Reading a minibinder interface with pseudouridine synthase

The target is pseudouridine synthase, or possibly one domain of it: MTDVIRYNGETLKREKMTYVLLNKPKDYLTTTDDPQERKTIMQLVDKASKERIYPIGRLDRNTTGLILLTNDGDLTDKLSHPRHNITKIYHVELDKNLSQGDMNKIAYGIELEDGMMKPDEISYVAGGIKKEIGIQIHSGKNRIVRRLFEHLGYEVVKLDRVVYANLTKKDLPRGRWRYLDEKEIIQLKHLIK

The starting design is a helical minibinder of 63 residues: DDEEVKELLDYILEKIDEGSEDREEYLRIIERIIEEGSPKGRLMAFMAYILIRERDRDRERNR

In silico complex, binder last:
Amino acid sequence: MTDVIRYNGETLKREKMTYVLLNKPKDYLTTTDDPQERKTIMQLVDKASKERIYPIGRLDRNTTGLILLTNDGDLTDKLSHPRHNITKIYHVELDKNLSQGDMNKIAYGIELEDGMMKPDEISYVAGGIKKEIGIQIHSGKNRIVRRLFEHLGYEVVKLDRVVYANLTKKDLPRGRWRYLDEKEIIQLKHLIK
Amino acid sequence: DDEEVKELLDYILEKIDEGSEDREEYLRIIERIIEEGSPKGRLMAFMAYILIRERDRDRERNR
């Protein structure tokens, strides 16, 4: 949906909505201003649009992976709203193997300080590596994946968001960005109806 | 079923690690599971796919 653009000069054209998917590297902040002049993702997407774009949601400085940026305010509001429950998949590397018992506890649901957390799905990553976990959730609570494993006595060594809604890391290296194609935009808007 | 998908993905990962010439066919099988599988099967297949692609990028970086 294109927003109605206020008159700006004699010929008004609707502003082109920009949708950028970034594979965020480690140590970049998702804020637009950092008083300590630390790195921000805005530096990485500087050339994606003449108009300013804003991240939808946040990834911690030490979390890597997919984050969407746009100037589409309606989409931002809807994707940020808790009722839409956008699906996310994370690749987690722990400091030690996740025991089957602890895997089962997570699949059942873990009571955290701010409520029950039950993932949609959880699995070991194929290939017999039991400290590497795939987890699918739709919660946007702060540090939810890290807090989940920390509750059971594990340290999250790496955390990578590999799916956001219908978007994946396919052909998108760390630190790089791309525009969404038209099909992806349509599918994303359908998910929040 | 999900157990069959797990066994298939384990097999595929083993063959790819061994340097199988059928690598691209195995990748297409994984992509199909991602598109058509059960919720848990899709998660397992997607994680396998990501690992394979990350290993490829690491090899290219080290050349």

The site is a patch of target strands and their adjoining loops. Binder helix 3 lies across the strands, meeting target I89, H91, E121 to S123, G134 and V163, and reaches the loop that carries target T168 and K169. Binder helix 1 sits beside another loop, at target A126 and G127.

All structures and binding effects here are computed, so however reasonable they look, none is a measurement. Each variant makes one mutation in the binder and is compared with its parent, the best design up to that point.

The first mutation is K6F, in helix 1, where the lysine has no lasting contact with the target. Predicted affinity improves greatly, and this variant becomes the parent. The phenylalanine rests against target Y124, V125 and A126, where a strand runs into a loop. Binder L13 also gains contact with target G127, and binder R55 forms a hydrogen bond to that glycine's backbone. The ring probably covers a surface that a flexible, charged lysine leaves exposed.

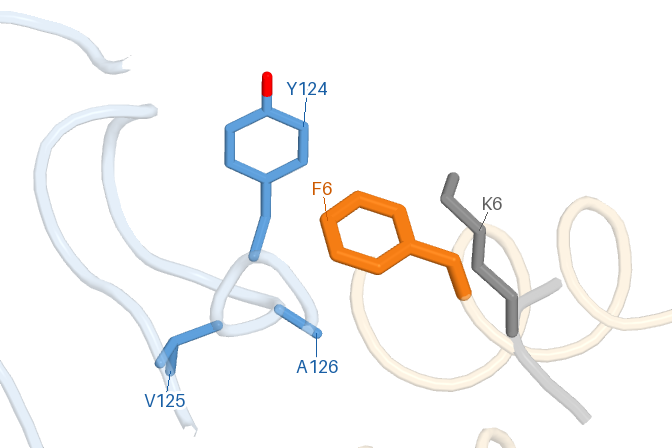
Binder mutation K6F, with the old side chain in gray, the new one in orange, and target Y124, V125 and A126 in blue. Only one of the repeated predictions is pictured each time, with dashes for its possible hydrogen bonds; some don't hold up in repeat predictions, and the text doesn't count them.

L43Y changes a helix 3 leucine that nestles among target I89, E121, I122 and G134. The expected effect on affinity is strongly detrimental, so the leucine stays. The variant cannot be placed reliably on the target, which leaves no new contacts to read. One plausible explanation is that tyrosine is too long and rigid for the space beside the target's glycine.

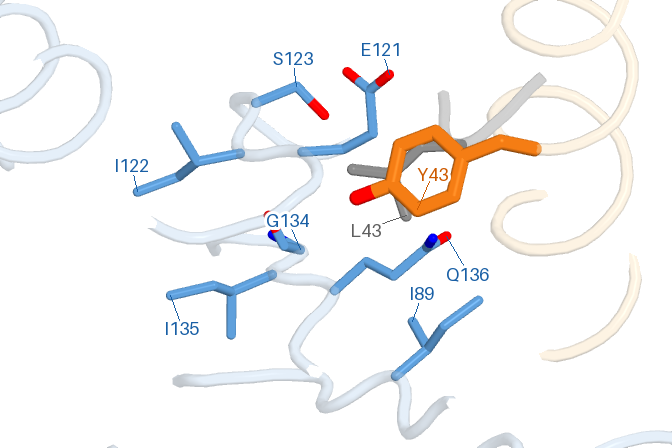
Binder mutation L43Y with target I89, E121 to S123, and G134 to Q136.

P39S replaces a proline, early in helix 3, that leans on target E121. In modelled binding, variant and parent roughly tie, and the parent is kept. The serine still touches target E121 and adds a hydrogen bond to it. That bond may earn little because both partners give up bonds with water to form it.

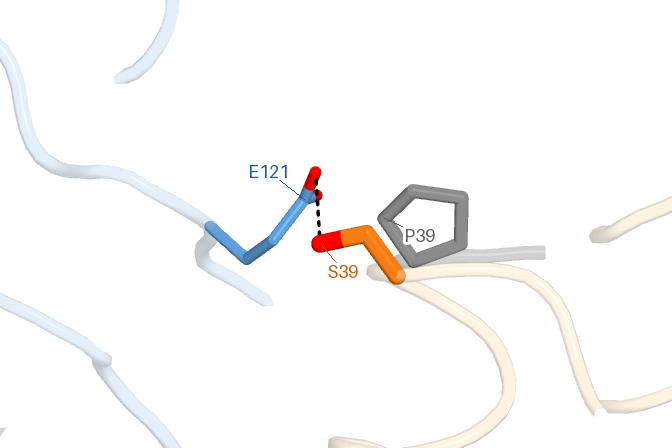
Binder mutation P39S beside target E121.

Y49D exchanges a helix 3 tyrosine that only grazes target K170. Binding is predicted to improve, and the mutation is carried forward. The aspartate itself makes no persistent contact. Binder F46 shifts from target V163 and T168 to I89, while binder R53 comes up against target K170 despite their like charges. These contacts do not clearly explain the gain, though a negative charge may suit the neighborhood of target K169 and K170 even at a distance.

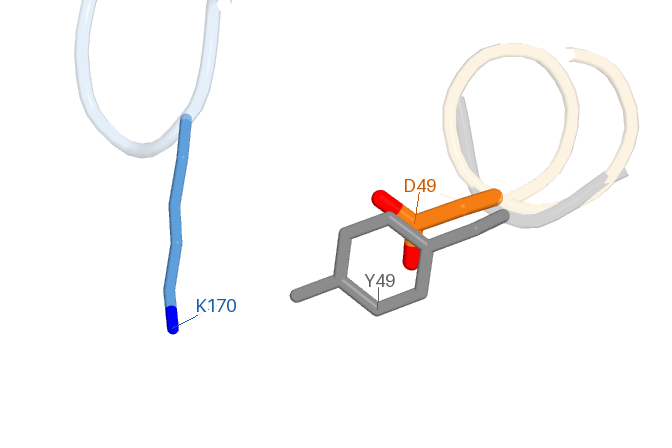
Binder mutation Y49D with target K170.

Next comes R55I, at the helix 3 arginine that hydrogen-bonds to the backbone of target G127. Computed affinity worsens, and the arginine is retained. Isoleucine finds no stable partner on the target. Its side chain cannot donate a hydrogen bond, so the missing link to the loop is the likely cost.

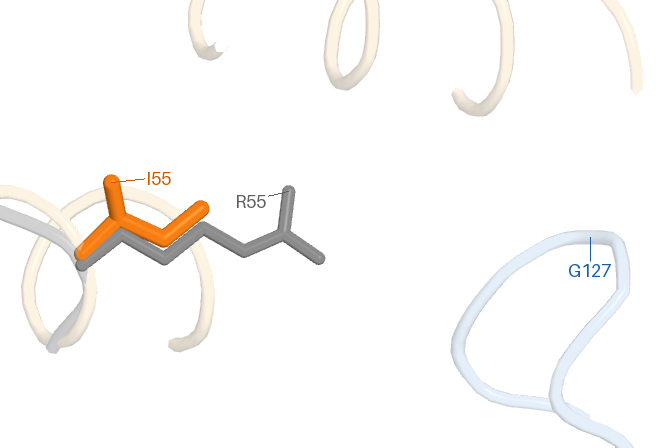
Binder mutation R55I with target G127.

M47L alters a methionine in the middle of helix 3 that lies against target H91, V125 and G134. Little effect on affinity is expected, and the parent stands. Leucine keeps target V125 and G134 but loses H91. Contacts also lapse between binder F46 and target I89, binder L51 and target G127, and binder R53 and target K170. A hydrophobic side chain of similar size apparently fills enough of the same space.

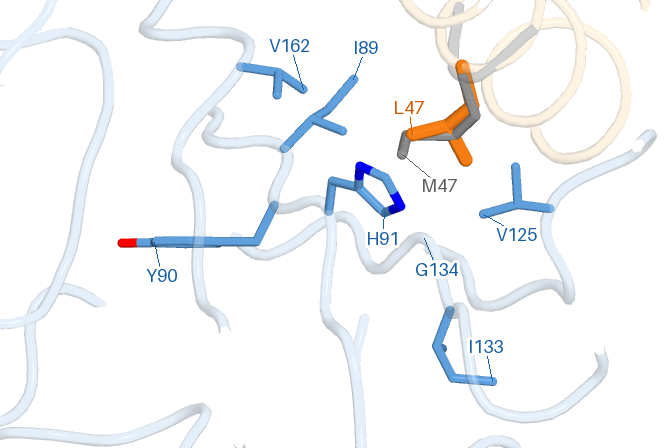
Binder mutation M47L among target residues including H91, V125 and G134.

L43I swaps in an isomer of the leucine, which in this parent touches target I89, E121, I122, G134 and I135. Predicted binding favors the parent by a wide margin. Isoleucine keeps target E121 and G134 and picks up Q136, but no longer reaches I89, I122 or I135. Because it branches closer to the backbone, it probably puts its bulk in a less useful place. Together with the tyrosine result, this suggests that the position depends on shape as well as hydrophobicity.

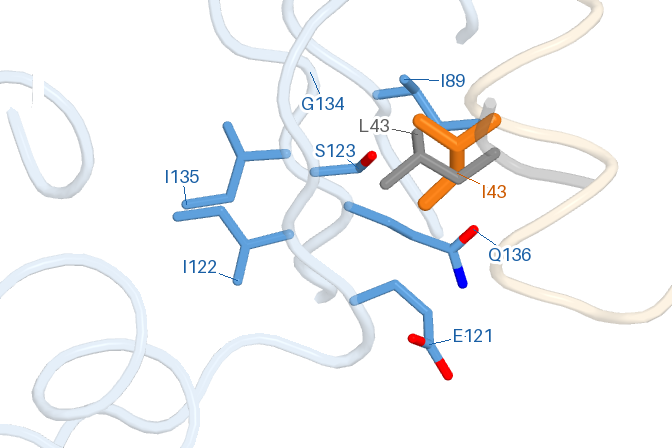
Binder mutation L43I with target I89, E121 to S123, and G134 to Q136.

F6E puts an acid in place of the ring that covers target Y124, V125 and A126. Modelled binding is impaired, so the phenylalanine remains. The glutamate forms a salt bridge with target K130, but the ring's contacts disappear, as does the bond from binder R55 to target G127. The new ion pair seems unable to make up for the lost packing.

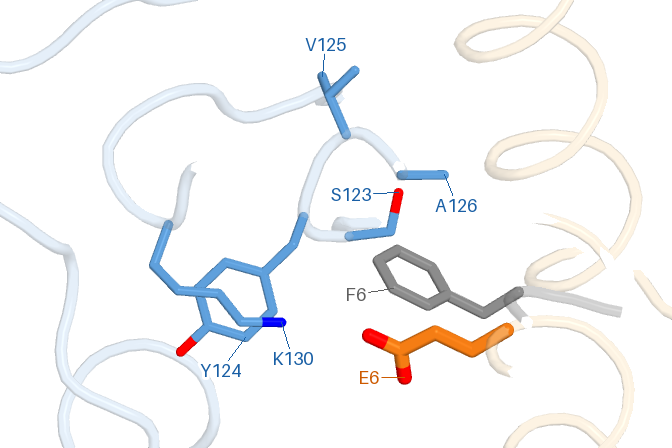
Binder mutation F6E with target S123 to A126 and K130.

M44Q changes a helix 3 methionine that rests on target S123. Predicted affinity is about maintained, and the mutation is not adopted. Glutamine keeps the contact and adds a hydrogen bond to the serine, while binder K40 loses its own contact there. As with P39S, an added polar bond may do little more than replace bonds to water.

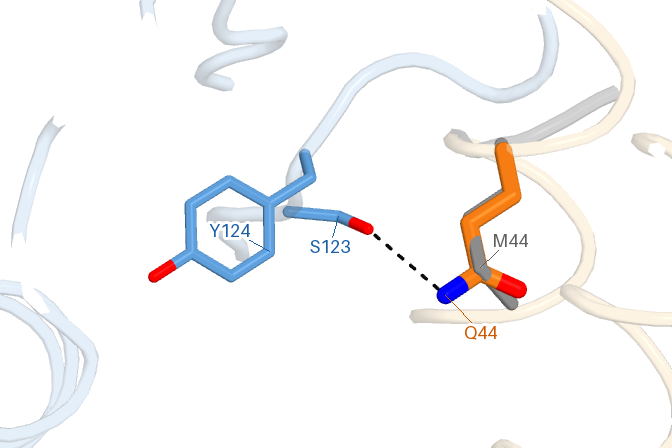
Binder mutation M44Q beside target S123 and Y124.

M47S shortens the side chain that spans target H91, V125 and G134. The computed effect on affinity is severely detrimental, and methionine stays. Serine reaches only target V125. Since leucine also gives up target H91 yet is tolerated, the likelier cause is the loss of nonpolar bulk over the strands, including the cover on target G134.

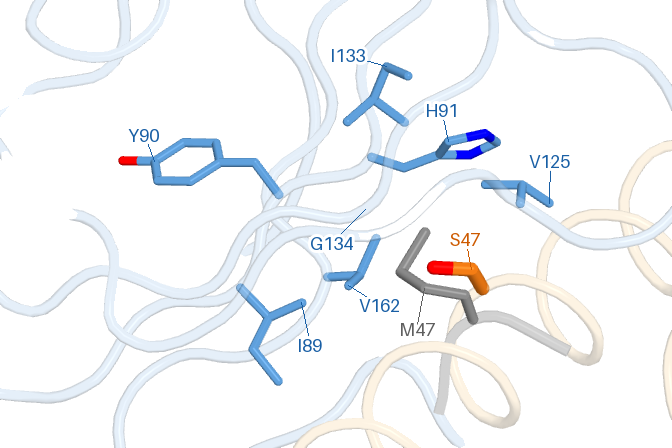
Binder mutation M47S among target residues including H91, V125 and G134.

R53D reverses the charge of a helix 3 arginine that lies against target K170, itself positive. In predicted binding the advantage goes to the variant, which becomes the parent. The aspartate still touches target K170 and hydrogen-bonds to the backbone of target D171, although it sits near that residue's negative charge. Binder D49 now forms a salt bridge with target K170, and binder E54 settles against target K169. Replacing repulsion with attraction around the lysines probably outweighs the new pairing of acids.

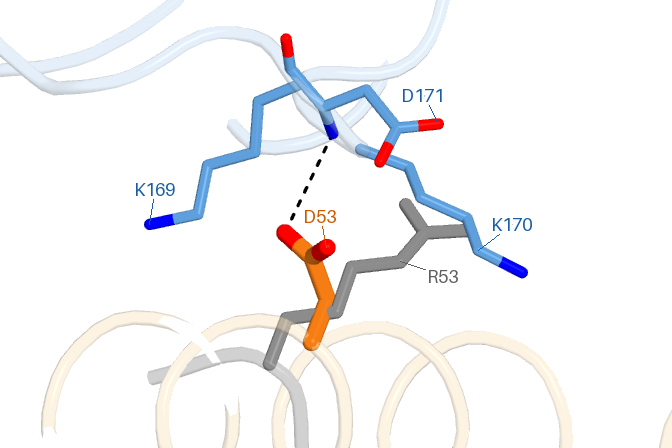
Binder mutation R53D with target K169, K170 and D171.

F6K restores the starting lysine in place of the ring on target Y124, V125 and A126. Binding is expected to be greatly impaired, and the parent is unchanged. The lysine merely brushes target Y124, and binder R55 loses its bond to target G127. The gains on helix 3 apparently do not make this helix 1 contact dispensable.

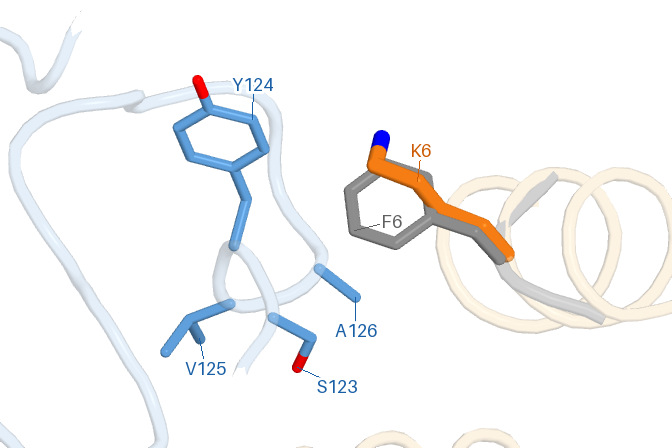
Binder mutation F6K with target S123 to A126.

F6E is now made in the parent that carries D53, again removing the ring from target Y124, V125 and A126. Modelled affinity worsens, and the variant is set aside. The salt bridge to target K130 reappears, while the bond from binder R55 to target G127 is again lost. That bridge may be why glutamate costs less than lysine does in this same parent.

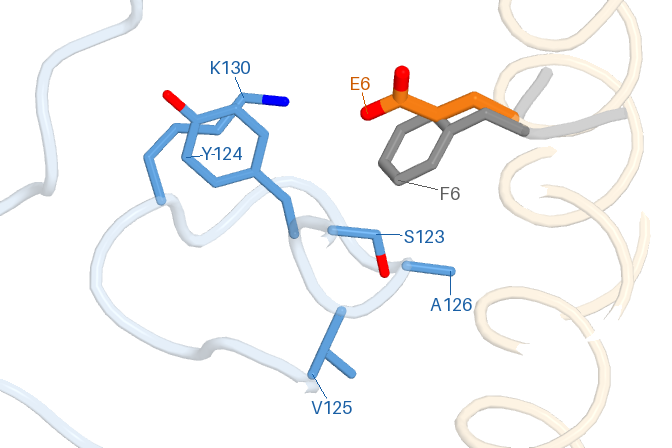
Binder mutation F6E with target S123 to A126 and K130.

F46K replaces a helix 3 phenylalanine that currently sits against target I89. The predicted effect on affinity is beneficial, and the mutation joins the parent. The lysine makes only glancing contact with target I89, and no other contacts change, so they do not explain the gain. The ring's shifting partners in earlier variants may mean that it never has a snug seat.

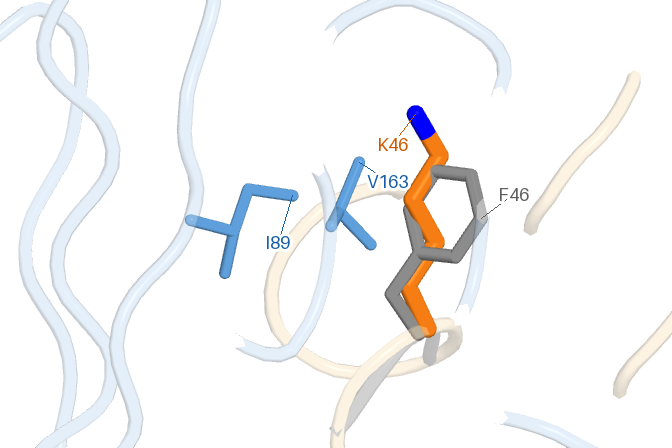
Binder mutation F46K with target I89 and V163.

F6K is then made in the parent that carries K46, where the ring still lies on target Y124, V125 and A126. Computed binding favors the parent, which is kept. Once more the lysine only skims target Y124. The penalty is smaller than in the previous parent, but lost packing remains its likely source.

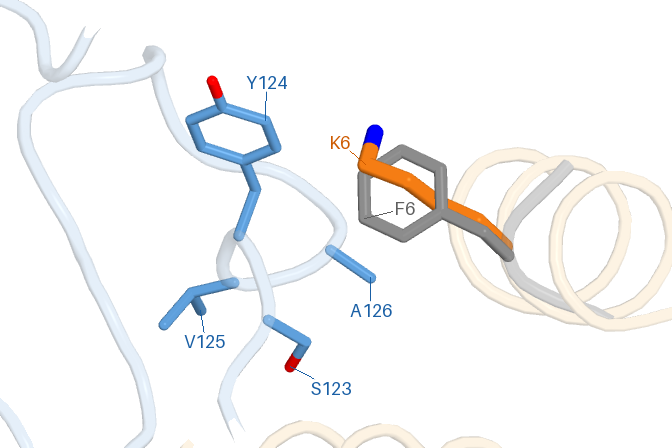
Binder mutation F6K with target S123 to A126.

The best design overall carries K6F, F46K, Y49D and R53D. Its modelled interface is confident, and it is predicted to bind far better than the start. Its sequence is: DDEEVFELLDYILEKIDEGSEDREEYLRIIERIIEEGSPKGRLMAKMADILIDERDRDRERNR

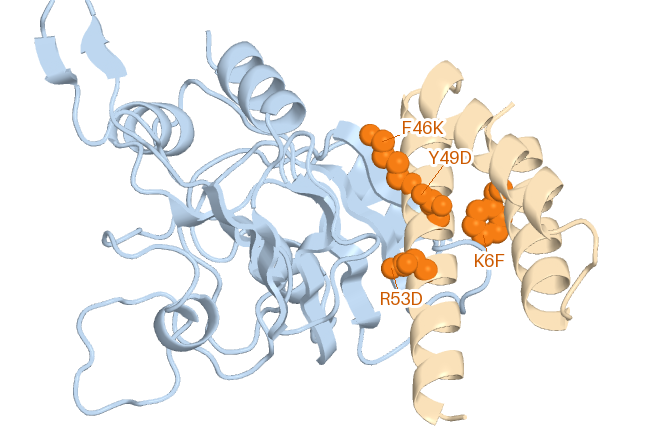
The whole final complex, with the target in pale blue, the binder in pale orange, and side chains that differ from the start as orange spheres.

For this target, the predictions favor an interface carried by hydrophobic side chains at binder positions 6, 43 and 47. Position 6 does best with phenylalanine over target Y124 to A126, and neither lysine nor glutamate matches it. Position 43 prefers leucine, with heavy penalties for both the larger tyrosine and the differently branched isoleucine. Position 47 accepts methionine or leucine, but a small, polar serine should be avoided.

Around that core, the predictions favor arginine over isoleucine at binder position 55, where it can bond to the backbone of target G127, and aspartates at binder positions 49 and 53, facing target K170. They also prefer lysine to phenylalanine at binder position 46, for reasons that remain unclear. Extra hydrogen bonds from binder positions 39 and 44 bring no expected gain, so the modelled priorities are to preserve the close hydrophobic fit and to avoid placing positive charge directly against target K170.